Student: The target is bacterial DNA polymerase beta protein: MIRLNSAQQNKLKKAGVIALFLFGSKALGVDGPLSDTDIAILLDKKVPEDQIFRKSVDYEYFISNLFPKIKDIEVTLLNNAPIGLQTTILREGKLLFCADYQKLADFREKTIILACDLLPFIQYHQQNFLNRFYANTT

The starting antibody Fv is: VH: QVQLQESGPGLVKPSETLSLTCAVSGYSIEDFQSIGWIRQPPGKGLEWIGSIDVLDIIRYNPSLKSRVTISVDTSKNQFSLKLSSVTAADTAVYYCAGSVDESDSFANWGQGTLVTVSS VL: QSVLTQPPSVSAAPGQKVTISCSGSSSNIRGSSFSWYQQLPGTAPKRLIYDNNKRSSGIPDRFSGSKSGTSATLGITGLQTGDEADYYCGTYDISRRYVFGGGTKLEIK

A model of the two together, with the target as the first chain:
Amino acid sequence: MIRLNSAQQNKLKKAGVIALFLFGSKALGVDGPLSDTDIAILLDKKVPEDQIFRKSVDYEYFISNLFPKIKDIEVTLLNNAPIGLQTTILREGKLLFCADYQKLADFREKTIILACDLLPFIQYHQQNFLNRFYANTT
Amino acid sequence: QVQLQESGPGLVKPSETLSLTCAVSGYSIEDFQSIGWIRQPPGKGLEWIGSIDVLDIIRYNPSLKSRVTISVDTSKNQFSLKLSSVTAADTAVYYCAGSVDESDSFANWGQGTLVTVSS
Amino acid sequence: QSVLTQPPSVSAAPGQKVTISCSGSSSNIRGSSFSWYQQLPGTAPKRLIYDNNKRSSGIPDRFSGSKSGTSATLGITGLQTGDEADYYCGTYDISRRYVFGGGTKLEIK
Repeated sequence: MIRLNSAQQNKLKKAGVIALFLFGSKALGVDGPLSDTDIAILLDKKVPEDQIFRKSVDYEYFISNLFPKIKDIEVTLLNNAPIGLQTTILREGKLLFCADYQKLADFREKTIILACDLLPFIQYHQQNFLNRFYANTT
Repeated sequence: QVQLQESGPGLVKPSETLSLTCAVSGYSIEDFQSIGWIRQPPGKGLEWIGSIDVLDIIRYNPSLKSRVTISVDTSKNQFSLKLSSVTAADTAVYYCAGSVDESDSFANWGQGTLVTVSS
Repeated sequence: QSVLTQPPSVSAAPGQKVTISCSGSSSNIRGSSFSWYQQLPGTAPKRLIYDNNKRSSGIPDRFSGSKSGTSATLGITGLQTGDEADYYCGTYDISRRYVFGGGTKLEIK
């Protein structure tokens, strides 16, 4: 279980982190000895596209130093993640920290609305993949 | 108002360690977006030595990396520069500088202190 | 040798305008945000411009900045004798280290 003290929470707030999630195999309890610790961060401001790589590296270093006992941390910038990953993290991730619950709620709402708009397209392509797969396996 | 003030010996012998302190007033050093050291040899341009940002990432000028250490003392609201194995080429005005705004630049500067490396 | 190239000097008369260039290469400068610093004789540098085109507090609007690719330009209009100074551009390089241009001396006739 990952717990944050007051110093860690204060550092996250100063770094512009609105929310911190654990996701992936460790959040679901199906992790193995080689599993990474998947951390998602929601930032107050979206990172410009040409800075995503730089900022991801910087935040990964920052998060790793906040939790020195946790090895192999991978950081995802939730603001810039694909919509499917955003909805998965918001639904299945464990919230470790939140600096502003209203901003998190606004992000959840925006993500749900966008995901609902795309759901029929996603379901159509998933069904077409399955239909082609089954048609070819006989 | 944010103020930065450098202090330390103005004369350092060759091969010894140059040690400077920047005292910060009017603002908490923990809240700087970035803060660092810049030097200027007499009659020459500005040279970035190194800095620390709000994510606690320290970066150094690669030409100095093996000799330089930057550290922060939050209890004293100060940060420090140590430059080992100095030579005459390290003679310069040394500035501490940083930013309390959101930029990755140097908005606030100390007045600078001349350090001479001489026997 | 600076990664950022500036002309060594520029000159103009009072009341005129001047531009100072700052050129980087795509191999060294990527996605960078430029700043400009003024250093009056015998003083510490003072930031004029950050984030390419934003003026620091208290800087008059006759100072302006712009960026094109890996190059930046400082513009100064309505030149005054008090503008005689050294001007430096600065940005982060591809390796996330801060670099200054070599500096440009502005001489007022």

Tutor: All the structures and outcomes here are model predictions, and none has been tested experimentally.

Student: The first round makes L:Arg30Gly and L:Ser95Ile, with H: and L: marking the antibody's chains, each numbered sequentially. What happens?

Tutor: Computed binding goes down, so the start remains the best design so far. Neither original residue has a steady target contact, and the variant cannot be placed reliably, which leaves the drop unexplained.

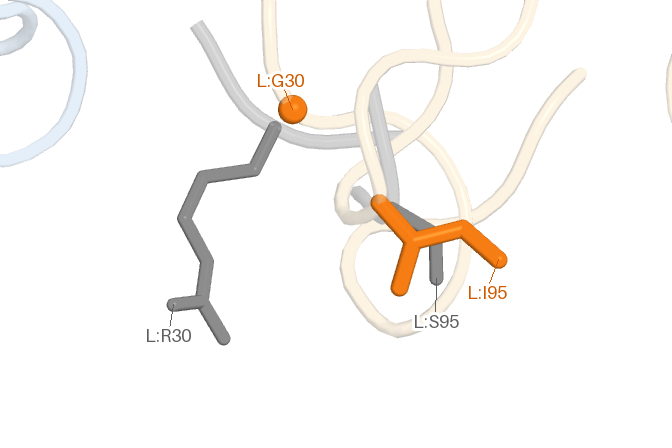
L:Arg30Gly and L:Ser95Ile, with no target residue near enough to draw; in close-ups, old side chains are gray, new ones orange and target residues blue. Here and below, any dashes link polar atoms that lie close in one sampled model; the text goes by what most predictions agree on, which may be fewer bonds.

Student: What about H:Glu30Ser, H:Val54Pro and H:Ile57Val?

Tutor: Computed binding falls sharply, and the docking becomes uncertain. Target residues go unprefixed: H:Glu30 in CDR-H1 forms a salt bridge with Lys14, while in CDR-H2, H:Val54 rests against Lys14 and H:Ile57 against Asp58 and Tyr61. The edits remove a charge, constrain the backbone and shorten a side chain, and any of these could be responsible.

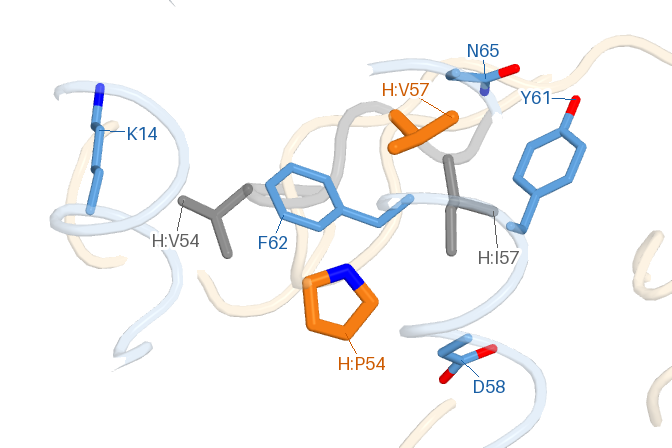
H:Ile57Val and H:Val54Pro, with target Lys14, Asp58, Tyr61 and Phe62.

Student: And L:Ser32Asp alone?

Tutor: It brings a large drop in computed binding, with no dependable pose. This CDR-L1 serine has no lasting contact to lose. The new acid may be uncomfortable near Asp50, but that is a guess.

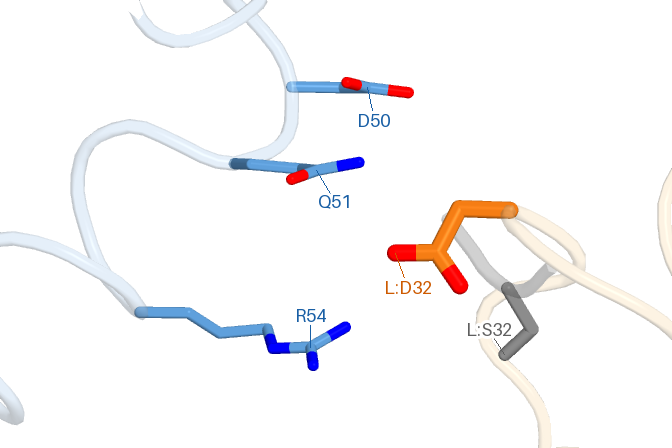
L:Ser32Asp, with target Asp50, Gln51 and Arg54.

Student: How does H:Ile57Leu fare?

Tutor: Computed binding goes down, and the model cannot settle on a placement. Leucine is as large and hydrophobic as isoleucine but branches farther out, so the fit against Asp58 and Tyr61 probably depends on shape.

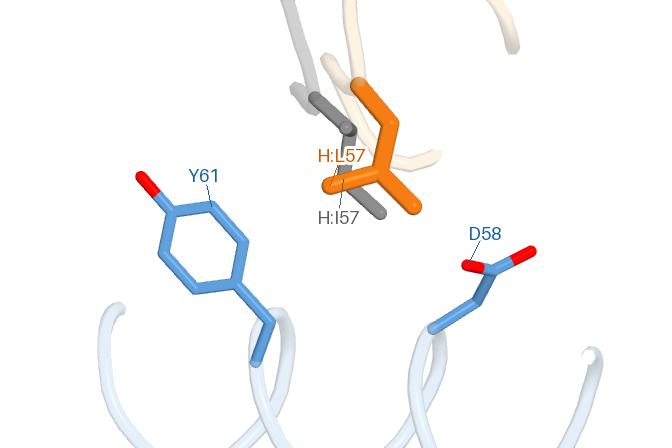
H:Ile57Leu, with target Asp58 and Tyr61.

Student: Next come H:Glu102Tyr, L:Arg30Gly and L:Ser32Tyr.

Tutor: Together they lower computed binding and leave the pose in doubt. Tyrosine cannot keep the salt bridge from H:Glu102, in CDR-H3, to Lys45. The two light-chain residues have no stable contacts beforehand, but their edits may still contribute.

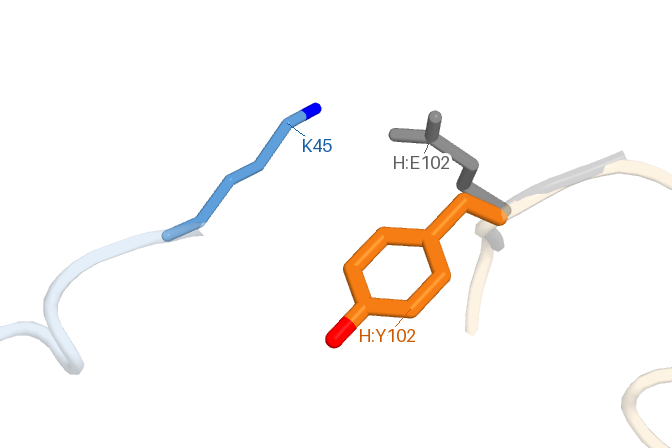
H:Glu102Tyr, with target Lys45.

Student: What does H:Leu55His do?

Tutor: Computed binding goes down steeply, with no trustworthy pose. H:Leu55, in CDR-H2, nestles among Ala15, Asp58, Tyr59 and Phe62, a largely nonpolar patch on the target's helices. A flat, polar histidine probably suits it poorly.

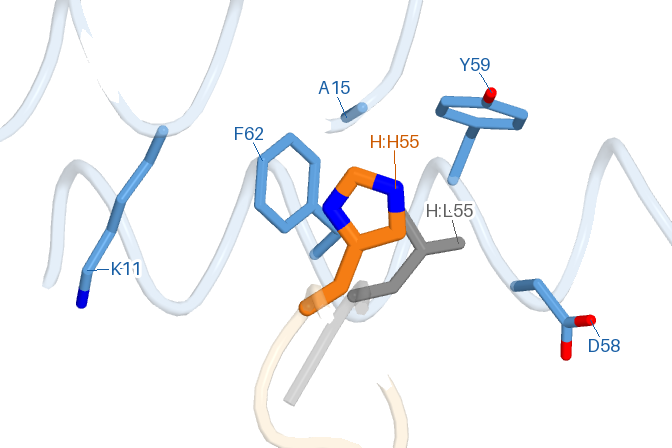
H:Leu55His, with target Ala15, Asp58, Tyr59 and Phe62.

Student: Suppose H:Leu55His comes with H:Asp56Ile?

Tutor: Computed binding again ends far below the start, and placement stays uncertain. H:Asp56 only grazes Lys11 and Tyr61, and a hydrophobic residue there does not make up for losing the neighbouring leucine.

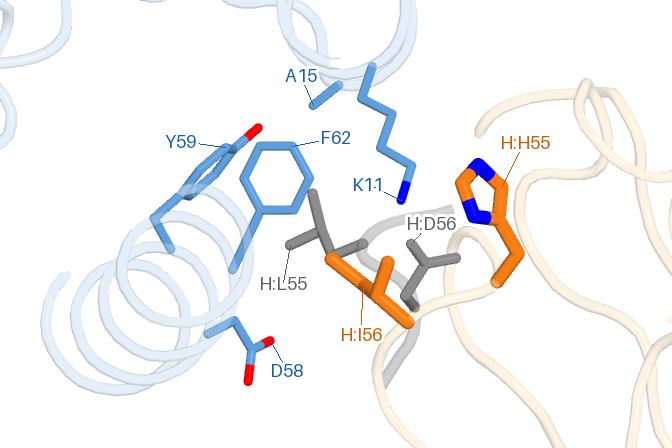
H:Leu55His and H:Asp56Ile, with target Lys11, Ala15, Asp58, Tyr59 and Phe62.

Student: And H:Leu55Phe with L:Arg30Ile and L:Arg96Tyr?

Tutor: The loss in computed binding is large, and no clear pose emerges. Phenylalanine is hydrophobic but may be too bulky for the leucine's site. However, L:Arg96 in CDR-L3, which lies against Arg54, also changes, as does L:Arg30, so the cause cannot be isolated.

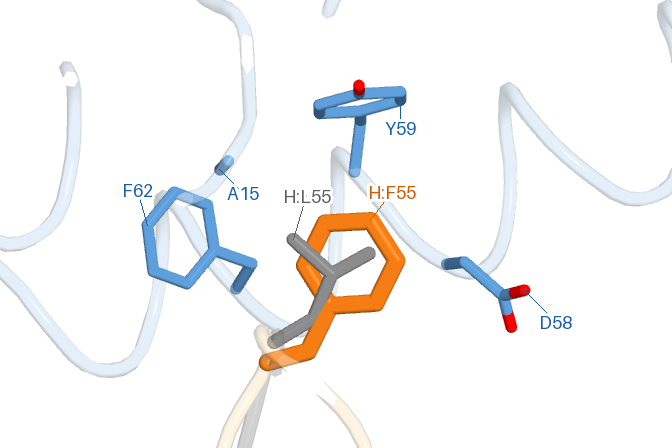
H:Leu55Phe, with target Ala15, Asp58, Tyr59 and Phe62.

Student: What follows from H:Asp31Phe, H:Leu55Pro and H:Asp104Tyr?

Tutor: Computed binding goes down a long way, without a reliable docking. Phenylalanine cannot reproduce H:Asp31's salt bridge to Lys14, and proline may bend the loop while filling less of the nonpolar patch. H:Asp104 has no consistent contact at this stage. The start is still the best design so far.

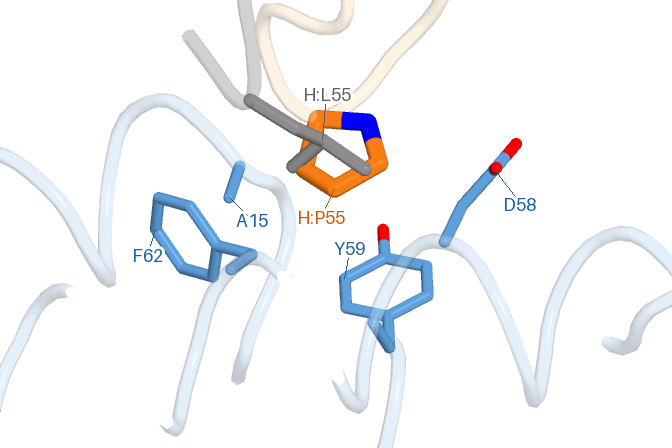
H:Leu55Pro, with target Ala15, Asp58, Tyr59 and Phe62.

Student: How about H:Glu102Arg, L:Ser32Asp and L:Ser95Ile?

Tutor: Computed binding goes up, and all three edits are carried forward. H:Arg102 trades the salt bridge with Lys45 for one with Asp44, and hydrogen-bonds to the Lys45 backbone. That target loop offers both charges, and arginine's long, many-donor side chain can reach acid and backbone together. L:Asp32 hydrogen-bonds to Gln51, L:Ile95 leans on Arg54, and H:Gln33 gains a hydrogen bond to the Lys14 backbone. No edit earns sole credit, and since L:Ser32Asp hurts alone, its effect seems to depend on context.

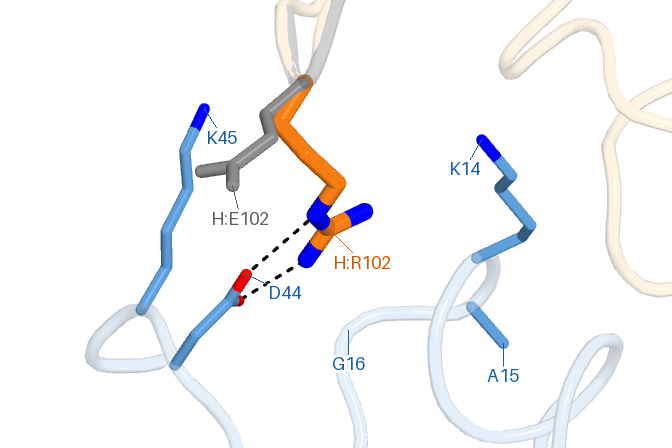
H:Glu102Arg, with target Lys14, Asp44 and Lys45.

Student: From that design, what do H:Asp56Gly and H:Arg102Lys give?

Tutor: Computed binding goes down, so neither is kept. Position 56 just brushes Tyr61 either way, but lysine at 102 holds no steady contact. The H:Gln33 hydrogen bond and H:Val54's packing on Ala15 also vanish. Positive charge alone may be insufficient, although the glycine could share the blame.

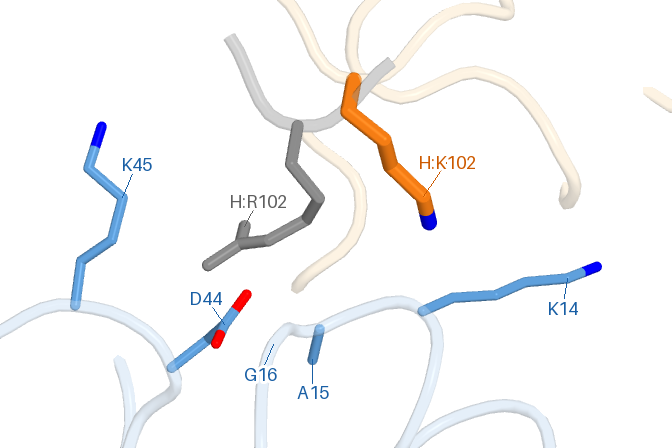
H:Arg102Lys, with target Lys14, Asp44 and Lys45.

Student: And H:Arg102Leu by itself?

Tutor: Computed binding drops heavily, and the pose becomes unreliable. Leucine's side chain can form neither a salt bridge with Asp44 nor a hydrogen bond to Lys45. This single edit supports the idea that arginine's polar tip matters.

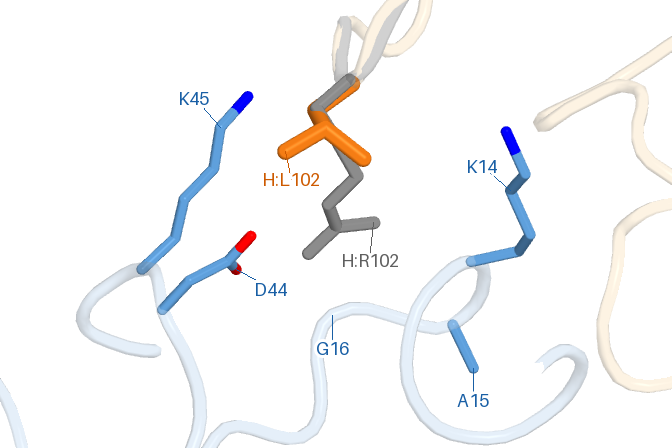
H:Arg102Leu, with target Lys14, Asp44 and Lys45.

Student: What about H:Ile57Tyr, H:Arg102Phe and L:Arg96Tyr?

Tutor: Down goes computed binding, by a wide margin and with no convincing placement. Replacing L:Arg96 removes a positive charge near Lys55, but any relief is apparently outweighed. Phenylalanine lacks the polar groups of H:Arg102, and tyrosine may crowd H:Ile57's site. The design from round ten stays the best so far.

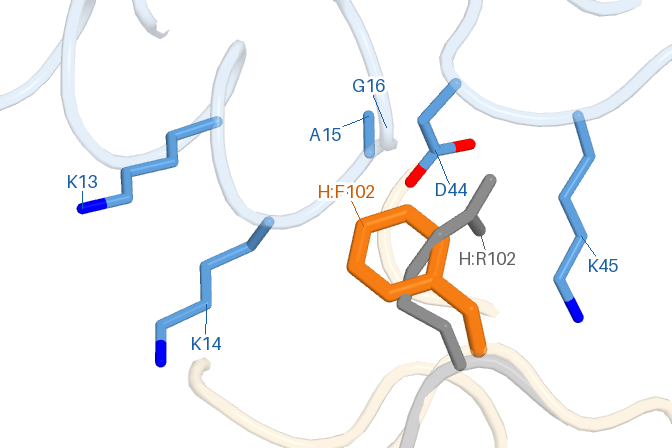
H:Arg102Phe, with target Lys14, Asp44 and Lys45.

Student: What does L:Ser33Thr do?

Tutor: It sends computed binding up and is kept. The CDR-L1 serine has no regular contact, and threonine, one methyl larger, only skims Pro48. But the pose shifts: H:Glu30 regains its salt bridge with Lys14, and H:Asp104 forms one with Lys55. In exchange, H:Gln33's hydrogen bond and a salt bridge from L:Arg30 to Asp50 are lost, and H:Asp53 approaches the like-charged Asp58. The gain probably comes from the overall reseating.

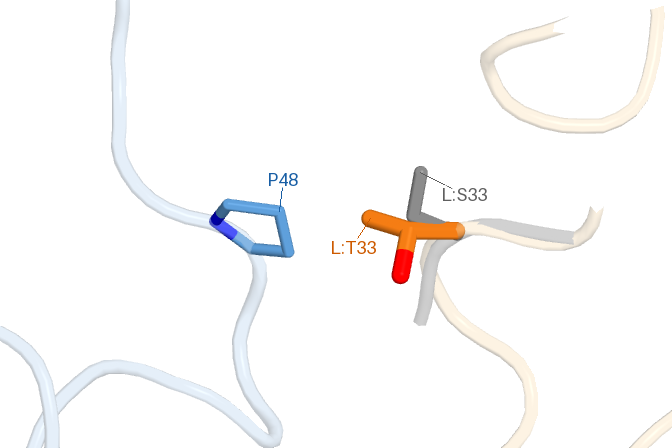
L:Ser33Thr, with target Pro48.

Student: And H:Ile29Val with L:Phe34Val?

Tutor: Computed binding goes up, and both are carried forward. Neither position, in CDR-H1 or CDR-L1, steadily touches the target before or after. Elsewhere, H:Asp104 and L:Asp32 gain hydrogen bonds to Gln51, while L:Asp32 stops packing against Asp50. Smaller side chains may let the loops settle differently, but the two effects cannot be separated.

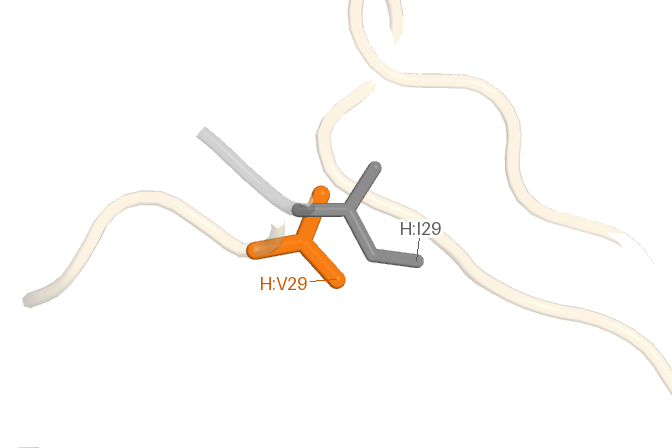
H:Ile29Val and L:Phe34Val, with no target residue near enough to draw.

Student: Which design is best overall?

Tutor: That one, with computed binding far above the start and a confidently predicted interface. It carries H:Ile29Val, H:Glu102Arg, L:Ser32Asp, L:Ser33Thr, L:Phe34Val and L:Ser95Ile: VH: QVQLQESGPGLVKPSETLSLTCAVSGYSVEDFQSIGWIRQPPGKGLEWIGSIDVLDIIRYNPSLKSRVTISVDTSKNQFSLKLSSVTAADTAVYYCAGSVDRSDSFANWGQGTLVTVSS VL: QSVLTQPPSVSAAPGQKVTISCSGSSSNIRGDTVSWYQQLPGTAPKRLIYDNNKRSSGIPDRFSGSKSGTSATLGITGLQTGDEADYYCGTYDIIRRYVFGGGTKLEIK

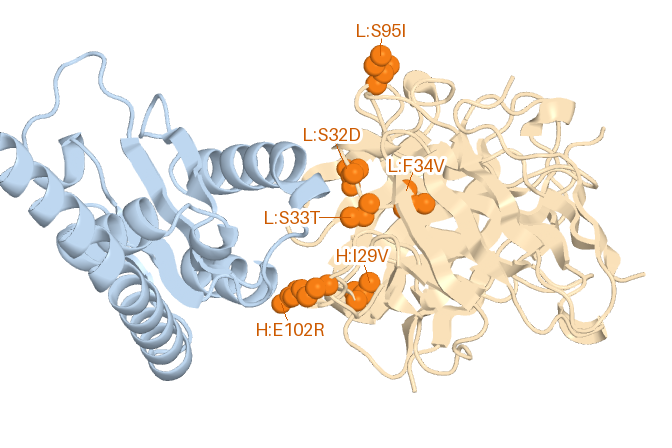
The final complex, with the target pale blue, the binder pale orange and side chains that differ from the start as orange spheres.

Student: So what does this target want from a binder?

Tutor: The predictions favor branched hydrophobic residues in CDR-H2: H:Leu55 against Ala15, Tyr59 and Phe62, H:Ile57 against Asp58 and Tyr61, and H:Val54 against Lys14 and Ala15.

Around them, they favor matched charges. H:Arg102 pairs with Asp44, H:Arg59 with Asp58, H:Glu30 with Lys14, and framework L:Lys67 with Asp50. H:Asp104 meets Arg54 and Lys55, and L:Asp32 meets Arg54, though that aspartate succeeds only alongside other edits. Both acids hydrogen-bond to Gln51, as does the small, polar L:Thr33, which now packs against Pro48.

They argue against histidine at H:55, even the near-identical leucine at H:57, and trading H:Arg102 for a hydrophobic residue. Every variant that adds an aromatic ring also loses computed binding, though most carry several edits, so that warning is less certain.